The binder covered a mixed surface of helices, short strands and loops on a rhodanese domain-containing protein from Fischerella, where hydrophobic side chains and glycines lay among polar and charged groups. It was an 84-residue minibinder that met the target mainly through its third and fourth helices. All structures were computed, and every statement about binding rests on a predicted score for the interface, not on a measurement.

Target sequence: MLDSVAHNLKSRLEFGQPGFTIVDVRDRSSYNIGHITGAVPIPLAELASRAKTAFHSKREIFVYGENDDQAAQATQILKEAGFAHVTEIKGGLSAWKSVGGATVEV

Starting binder sequence: MSPEEVLVELRKVHKEQGFSKEFDKIIDYMDDEEKETEKLKLVEDLRDKMPFTKEEFKLFNKFVDIVFSEDVTKKDALKILKNN

The predicted pose of the binder on its target:
């Protein structure tokens, strides 16, 4: 069975393993409608500046967007900003839901 | 768990661990566009520094949901905390 990023991250969250941050780079309105529980909203346009201020450069970051192209762009932005550990959650919120990951939904 | 229960319990956890100032600032920065990055930094500093139990970490994630969501306003949060 192939493990996905979403599946592995769900397990880490369920076992209370801190030390990572999930970043939602979608529009704020999308975050408000529904998001991965515990994810912080940083829209793509503000990502580099806000992350550089808010996160230690060695923080483990998982990023998802509206689609995989946006998530890949966000990953590149964060790596270029100096973050050592950035992983894309391919399939975003949809993949997270499919593995039973906890969400906030309005 | 209701937003009321999350806020009240997380205030207790932050107080017990010596992070009351950070908790209070995060609440103060709700609904403040000019403080959004500072709010994020405070949240992420707490994620790094607080020795959460497994259950407290789950509560903290719900707290993050509350303070970045527009479903609970600063006014609502302050009212909950004042009444408890």
């Amino acid at each position: 069975m192939l493990d996905s990023v979403a599946h592995n991250l769900k397990s880490r969250l369920e076992f209370g393993q801190p030390g990572f941050t999930i970043v939602d780079v979608r529009d704020r309105s999308s975050y408000n409608i529904g998001h991965i529980t515990g994810a912080v909203p940083i829209p793509l346009a503000e990502l580099a500046s806000r992350a550089k201020t808010a996160f230690h450069s060695k923080r483990e970051i998982f990023v998802y967007g509206e689609n995989d192209d946006q998530a890949a762009q966000a990953t590149q932005i964060l790596k270029e900003a100096g973050f050592a550990h950035v992983t894309e959650i391919k399939g975003g919120l949809s993949a997270w839901k499919s593995v039973g990951g906890a969400t906030v939904e309005v | 768990m209701s937003p009321e229960e999350v806020l009240v319990e997380l205030r207790k956890v932050h107080k017990e661990q010596g992070f009351s100032k950070e908790f209070d600032k995060i609440i103060d920065y709700m609904d403040d566009e000019e403080k959004e990055t500072e709010k994020l930094k405070l949240v992420e500093d707490l994620r790094d520094k607080m020795p959460f139990t497994k259950e407290e970490f789950k509560l903290f994630n719900k707290f993050v949901d509350i303070v970045f969501s527009e479903d609970v306003t600063k006014k609502d949060a302050l009212k909950i905390l004042k009444n408890n």

A script chose the substitutions, all of them in the binder. Each candidate was made from, and compared with, the best design up to that point, called the parent.

## Candidate 1: E44R/D48S

Two acidic residues of helix 3 were replaced. Glu44 had hydrogen-bonded to target Thr21 and rested against Phe55, while Asp48 had formed a salt bridge with target Arg59. The candidate was predicted to bind much more weakly and was discarded. Arg44 bonded to the backbone of target Ala54 instead, Ser48 only grazed Arg59, and binder Arg47 lost its own bond to Thr21. Removing negative charge and adding positive charge near a target arginine probably contributed.

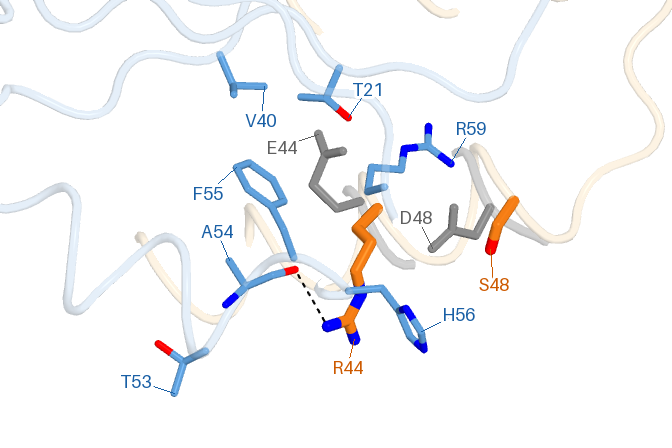
E44R/D48S near target Thr21, Ala54, Phe55 and Arg59, with old side chains gray, new ones orange and target residues blue. Dashes in these pictures mark polar contacts in a single prediction; the description keeps to bonds found in a majority of the models.

## Candidate 2: E44M/R47Y/F68E

In the parent, Glu44 and Arg47 both hydrogen-bonded to target Thr21, and Phe68 of helix 4 lay against target Tyr31, Val40 and Pro41. This combination was inferior by the score. Met44 offered only nonpolar contact, Tyr47 hardly reached the target, and Glu68 lost Val40. The missing hydrogen bonds and a carboxylate on a hydrophobic patch were both plausible costs.

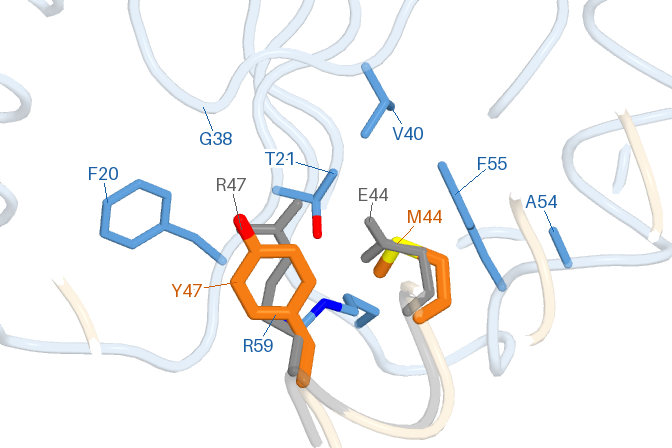
E44M/R47Y beside target Thr21, Gly38, Phe55 and Arg59.

## Candidate 3: L40M/F68I/D71S

Leu40 of helix 3 had nestled among target Val40, Ile42, Ala54 and Phe55, Phe68 had covered the neighboring patch, and loop residue Asp71 had merely brushed target Val106. The result was a far poorer predicted binder. Met40 kept the leucine's partners and added target Pro41, but Ile68 lost Tyr31 and Val40, and Ser71 made no lasting contact. A branched aliphatic side chain may have covered this surface less well than a ring.

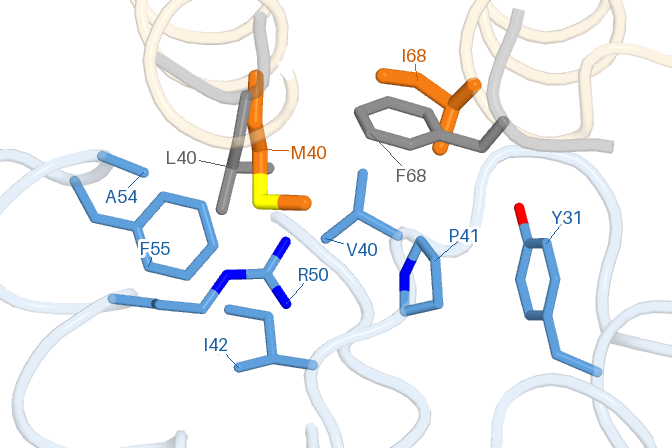
L40M/F68I with target Tyr31, Val40, Pro41 and Ile42.

## Candidate 4: D48E/K54W

Asp48 had paired with target Arg59, and Lys54 of helix 4 had leaned on target Phe15. Predicted binding was essentially unchanged, so the starting design remained the parent. Glu48 gave up the salt bridge, while Trp54 spread across target Glu14, Phe15 and Gly16. Either the effects canceled or neither position mattered much.

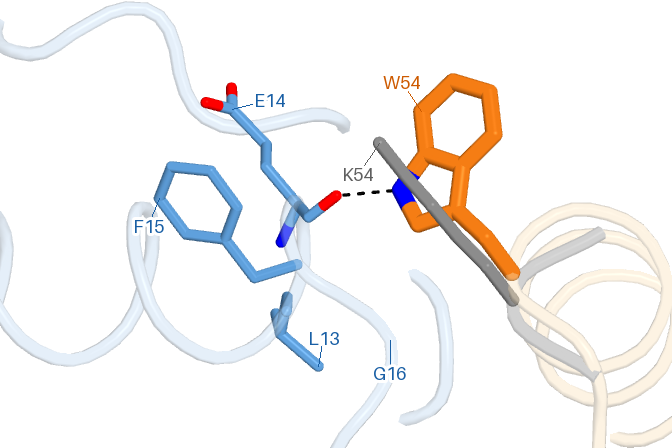
K54W next to target Glu14, Phe15 and Gly16.

## Candidate 5: K54V/F57T/F68Y

All three sites were on helix 4, where Lys54 had touched target Phe15, Phe57 target Leu13, Gly16 and Pro18, and Phe68 the patch around target Tyr31. The set was computed to be favorable, and this candidate became the parent. Val54 met Gly16, Thr57 retained only Pro18, and Tyr68 kept Tyr31, Pro41 and the bond from its own backbone to target Arg28. These sparser contacts did not explain the gain, although less bulk at position 57 may have eased the fit.

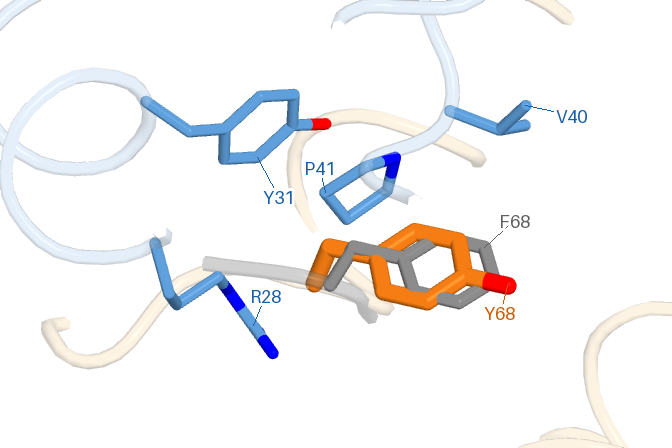
F68Y among target Arg28, Tyr31, Val40 and Pro41.

## Candidate 6: E56L/N61Q

On the same helix, Glu56 had no persistent target partner, and Asn61 had touched target Gly38. The new design was predicted to bind more tightly, and both substitutions were carried forward. Gln61 now also reached target Leu13, and binder Arg47 settled against target Gly19 and Phe20, bonding to the latter's backbone, though binder Asp65 lost its bond to target Thr37. Glutamine's extra reach was a likely contributor, but Leu56, still off the interface, could have acted indirectly.

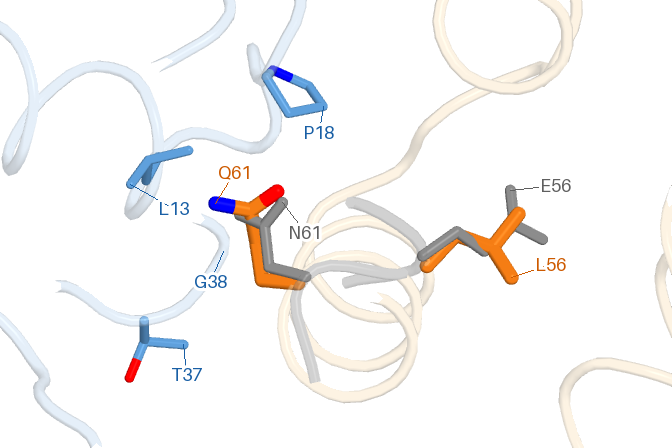
E56L/N61Q shown with target Leu13, Pro18, Thr37 and Gly38.

## Candidate 7: L40M/V64Q/D65Y

Leu40 had occupied its hydrophobic cluster. On helix 4, Val64 had faced target Gly38, and Asp65 had hydrogen-bonded to target His35 and the Gly38 backbone. This candidate was expected to be a much weaker binder. Met40 lost target Ala54 and Phe55, Gln64 stayed against Gly38, and Tyr65 touched target His35 and Val104 without either hydrogen bond. The loss of those polar anchors probably mattered, though the three effects could not be separated.

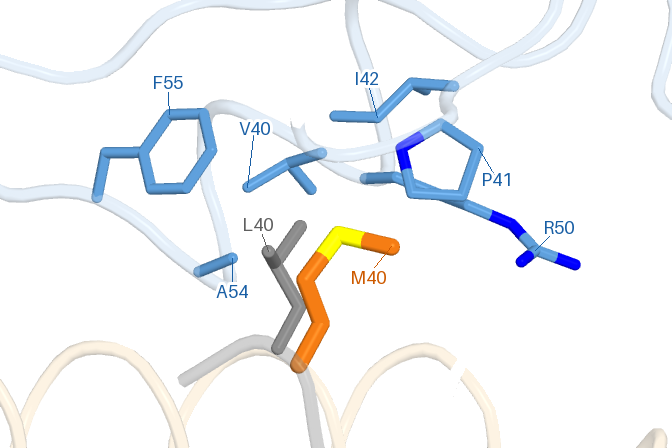
L40M amid target Val40, Ile42, Ala54 and Phe55.

## Candidate 8: V54K/Y68F

Two starting residues were restored. In the current parent, Val54 contacted target Phe15, and Tyr68 contacted target Tyr31, Val40 and Pro41. The candidate was about equal by the score and was not adopted. Lys54 held Phe15, and Phe68 held Tyr31 and Pro41. Because undoing these two substitutions cost little, F57T became the likeliest source of the gain in candidate 5, although it was never tested alone.

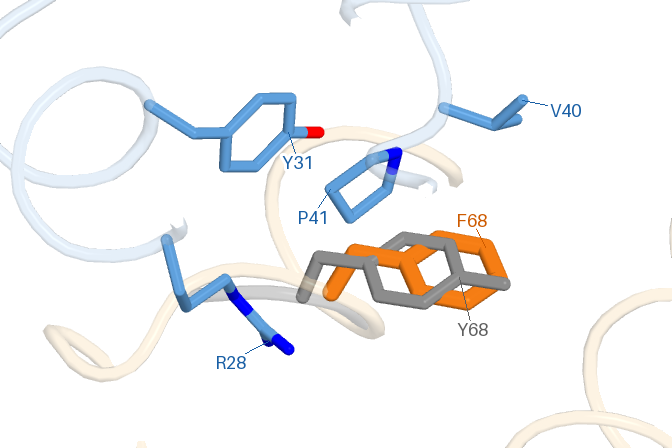
Y68F beside target Arg28, Tyr31, Val40 and Pro41.

## Candidate 9: F52V/V64L

Phe52, in the loop before helix 4, had rested on target Pro18, and Val64 on target Gly38. The pair was computed to be unfavorable. Both new residues kept the same partners, so the contacts gave no clear explanation. Leucine may have been too large opposite a glycine, where the binder approached the target backbone directly, or valine may have covered the proline less well.

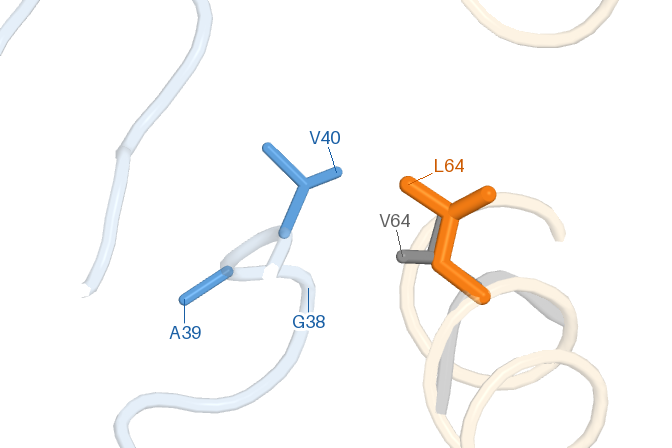
V64L opposite target Gly38, Ala39 and Val40.

## Candidate 10: V54K/E70K

Val54 had touched target Phe15, and Glu70, in the loop after helix 4, had hydrogen-bonded to target Asn32. No appreciable change in binding was predicted, and the parent was retained. Lys54 again met Phe15, while Lys70 stayed beside Asn32 without the hydrogen bond. Tolerance of a charge reversal suggested that this bond contributed little.

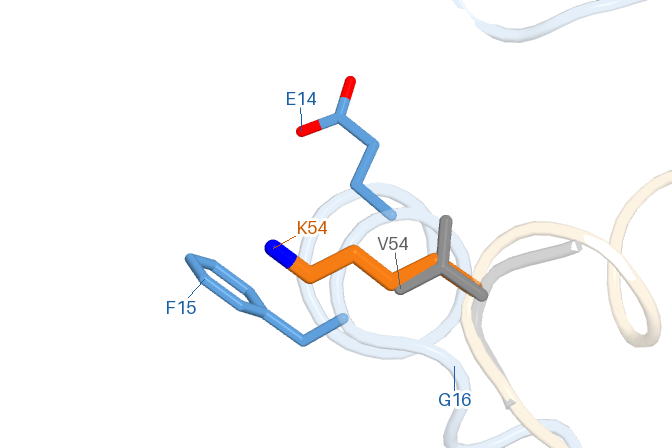
V54K near target Glu14, Phe15 and Gly16.

## Candidate 11: L40I/R47Q/T57N

Leu40 had sat in the cluster around target Ile42. Arg47 had hydrogen-bonded to target Thr21 and the backbone of Pro18 and Phe20, and Thr57 had lain against target Leu13, Gly16 and Pro18. A poorer predicted binder resulted. Ile40 preserved the leucine's contacts, but Gln47 bonded only to target Arg59, and Asn57 scarcely reached Leu13. Withdrawal from the target loop around Pro18 was the probable cause.

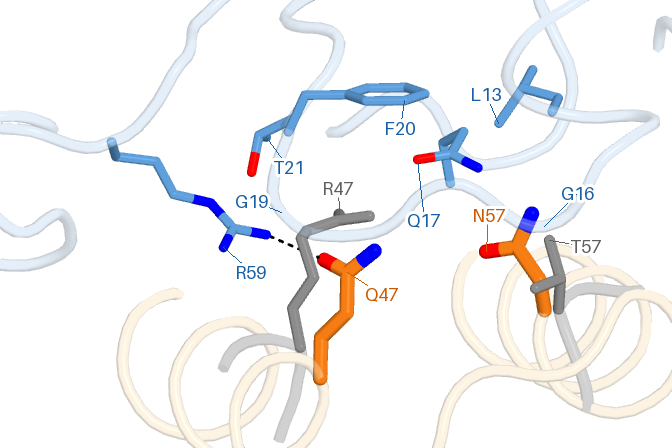
R47Q/T57N with target Leu13, Gly16, Phe20, Thr21 and Arg59.

## Candidate 12: K41L/R47N/D65T

Lys41 of helix 3 had touched target Ala54, Arg47 had gripped the target's Pro18 loop, and Asp65 had bonded to target His35 and Gly38. By the score, this design was far inferior. Leu41 kept Ala54, and Thr65 kept the aspartate's hydrogen bonds, whereas Asn47 held the target Phe20 backbone but lost Pro18 and Thr21. A short amide probably could not span the sites reached by arginine, and the lost charge at position 65 may have added to the penalty.

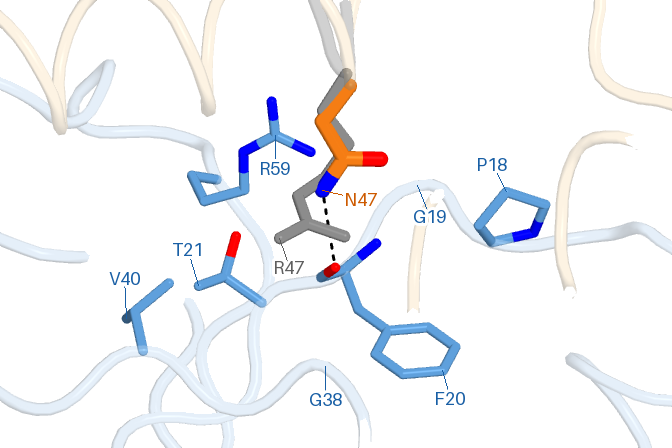
R47N near target Pro18, Phe20, Thr21 and Arg59.

## Candidate 13: L40K/E70G

Leu40 had contacted target Val40, Ile42, Ala54 and Phe55, and Glu70 had bonded to target Asn32. The substitutions were computed to be strongly unfavorable. Lys40 lost Phe55, neighboring helix 3 residues lost contacts with target Arg50 and Ala54, and Gly70 left the interface. Since the Asn32 bond had appeared dispensable in candidate 10, a charge in the hydrophobic cluster was the likelier cause, although glycine could also have loosened the binder's loop.

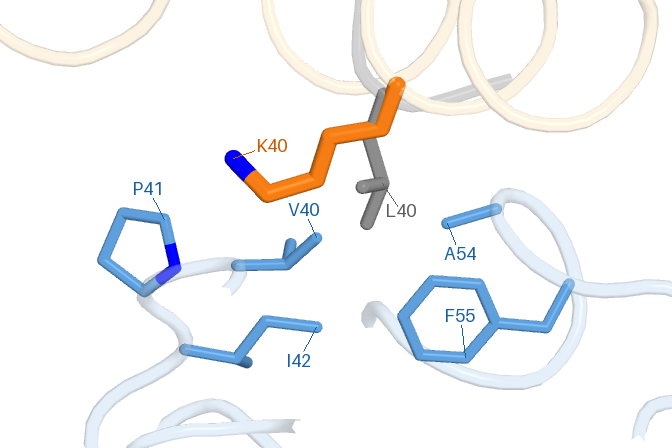
L40K among target Val40, Ile42, Ala54 and Phe55.

## Candidate 14: E36G/D48M

Glu36 of helix 3 had only skimmed target Arg28 and Arg50 in this parent, while Asp48 had maintained its salt bridge to target Arg59. The candidate was expected to bind about as well, and it was not kept. The Gly36 backbone bonded to Arg50, and Met48 lay along target His56 and Arg59. As in candidate 4, the salt bridge seemed replaceable, which pointed to E44R as the larger liability in candidate 1.

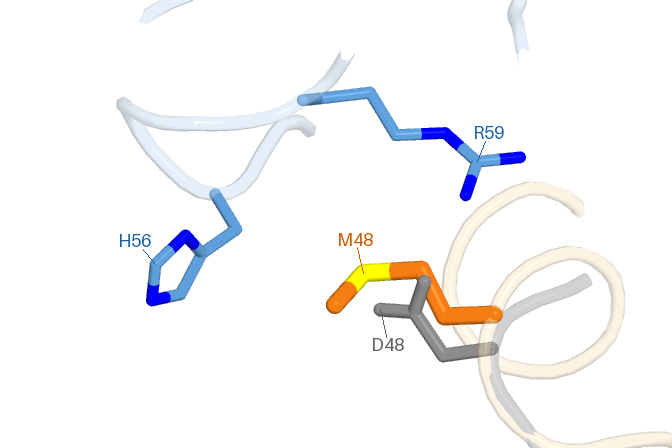
D48M alongside target His56 and Arg59.

## Candidate 15: H14F/V64A

His14 of helix 1 had made no sustained contact with the target, and Val64 had pressed on target Gly38. This design was a better predicted binder and replaced the parent. Phe14 remained off the interface, and Ala64 only just reached Gly38. Elsewhere, binder Arg47 gained a bond to the Gly38 backbone and Glu44 reached target Val40, while Leu40 lost target Ala54 and Phe55. A smaller residue at 64 may have let the helices reseat, consistent with the setbacks involving glutamine and leucine there, but an indirect effect of Phe14 could not be excluded.

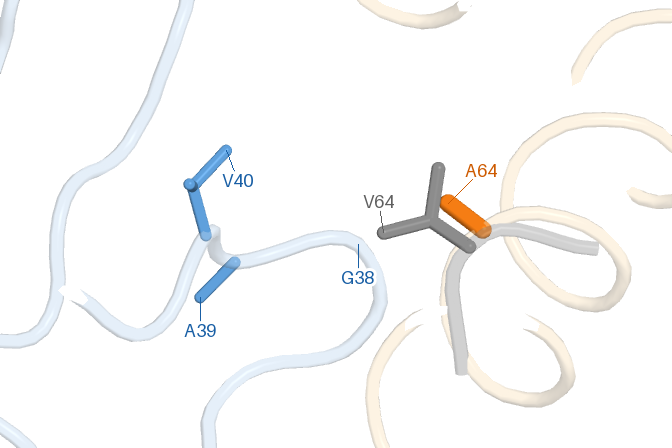
V64A opposite target Gly38, Ala39 and Val40.

## Candidate 16: R47E/T53S/T57I

Arg47 had bonded to the backbone of target Pro18, Phe20 and Gly38. Binder loop residue Thr53 had lightly touched target Gly16, and Thr57 had bonded to that glycine's backbone while contacting target Leu13 and Pro18. The candidate was predicted to bind far more weakly. It could not be placed reliably on the target, so its contacts were unknown. Glutamate cannot ordinarily donate hydrogen bonds to backbone carbonyls, which made R47E a reasonable suspect.

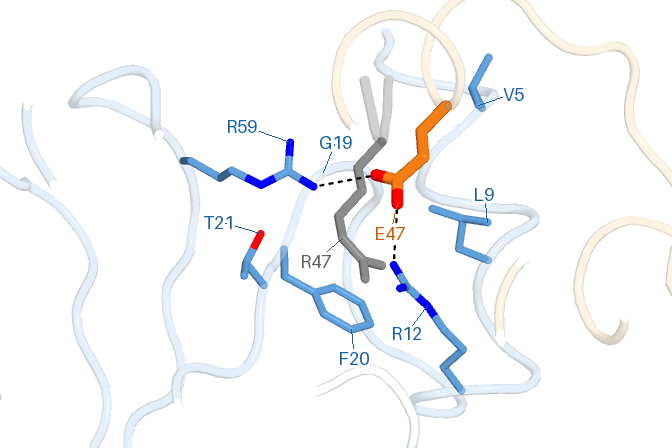
R47E with target Gly19, Phe20, Thr21 and Arg59.

## The resulting design and the target's preferences

Candidate 15 was the best design overall. It carried H14F/K54V/E56L/F57T/N61Q/V64A/F68Y, had a confidently modelled interface and was predicted to bind much more tightly than the starting design.

Final binder sequence: MSPEEVLVELRKVFKEQGFSKEFDKIIDYMDDEEKETEKLKLVEDLRDKMPFTVELTKLFQKFADIVYSEDVTKKDALKILKNN

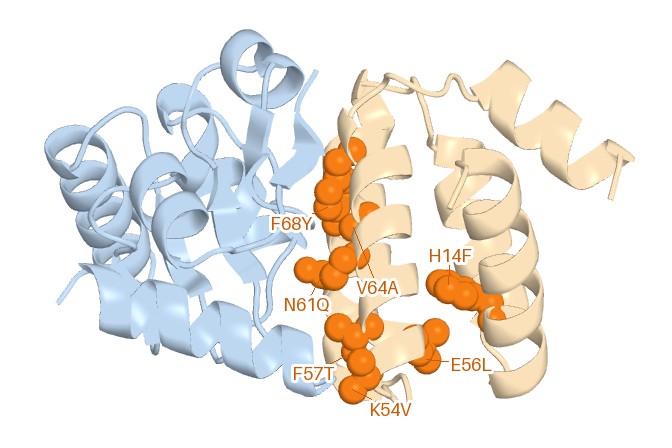
The whole final complex, with the target pale blue, the binder pale orange and side chains that differ from the start as orange spheres.

Because substitutions were always made in groups, the preferences at single positions remain inferences. On binder helix 3, the predictions favored leucine at 40 against target Val40 and Ile42, glutamate at 44 to bond with target Thr21, and arginine at 47 as a long hydrogen-bond donor to the backbone of target Pro18, Phe20 and Gly38. Every candidate that altered any of these three was a poorer predicted binder.

On helix 4, they favored a small polar threonine at 57 beside target Gly16 and Pro18, glutamine at 61 reaching target Leu13, and a compact alanine at 64 opposite target Gly38. Aspartate at 65, bonding to target His35, Thr37 and Gly38, and an aromatic ring at 68, over target Tyr31 and Pro41, completed the interface. Binder positions 36, 48, 54 and 70 appeared more permissive. The predictions argued against charge on the hydrophobic patches at 40 and 68, positive charge at 44, loss of the arginine at 47, and added bulk at 64 and 65.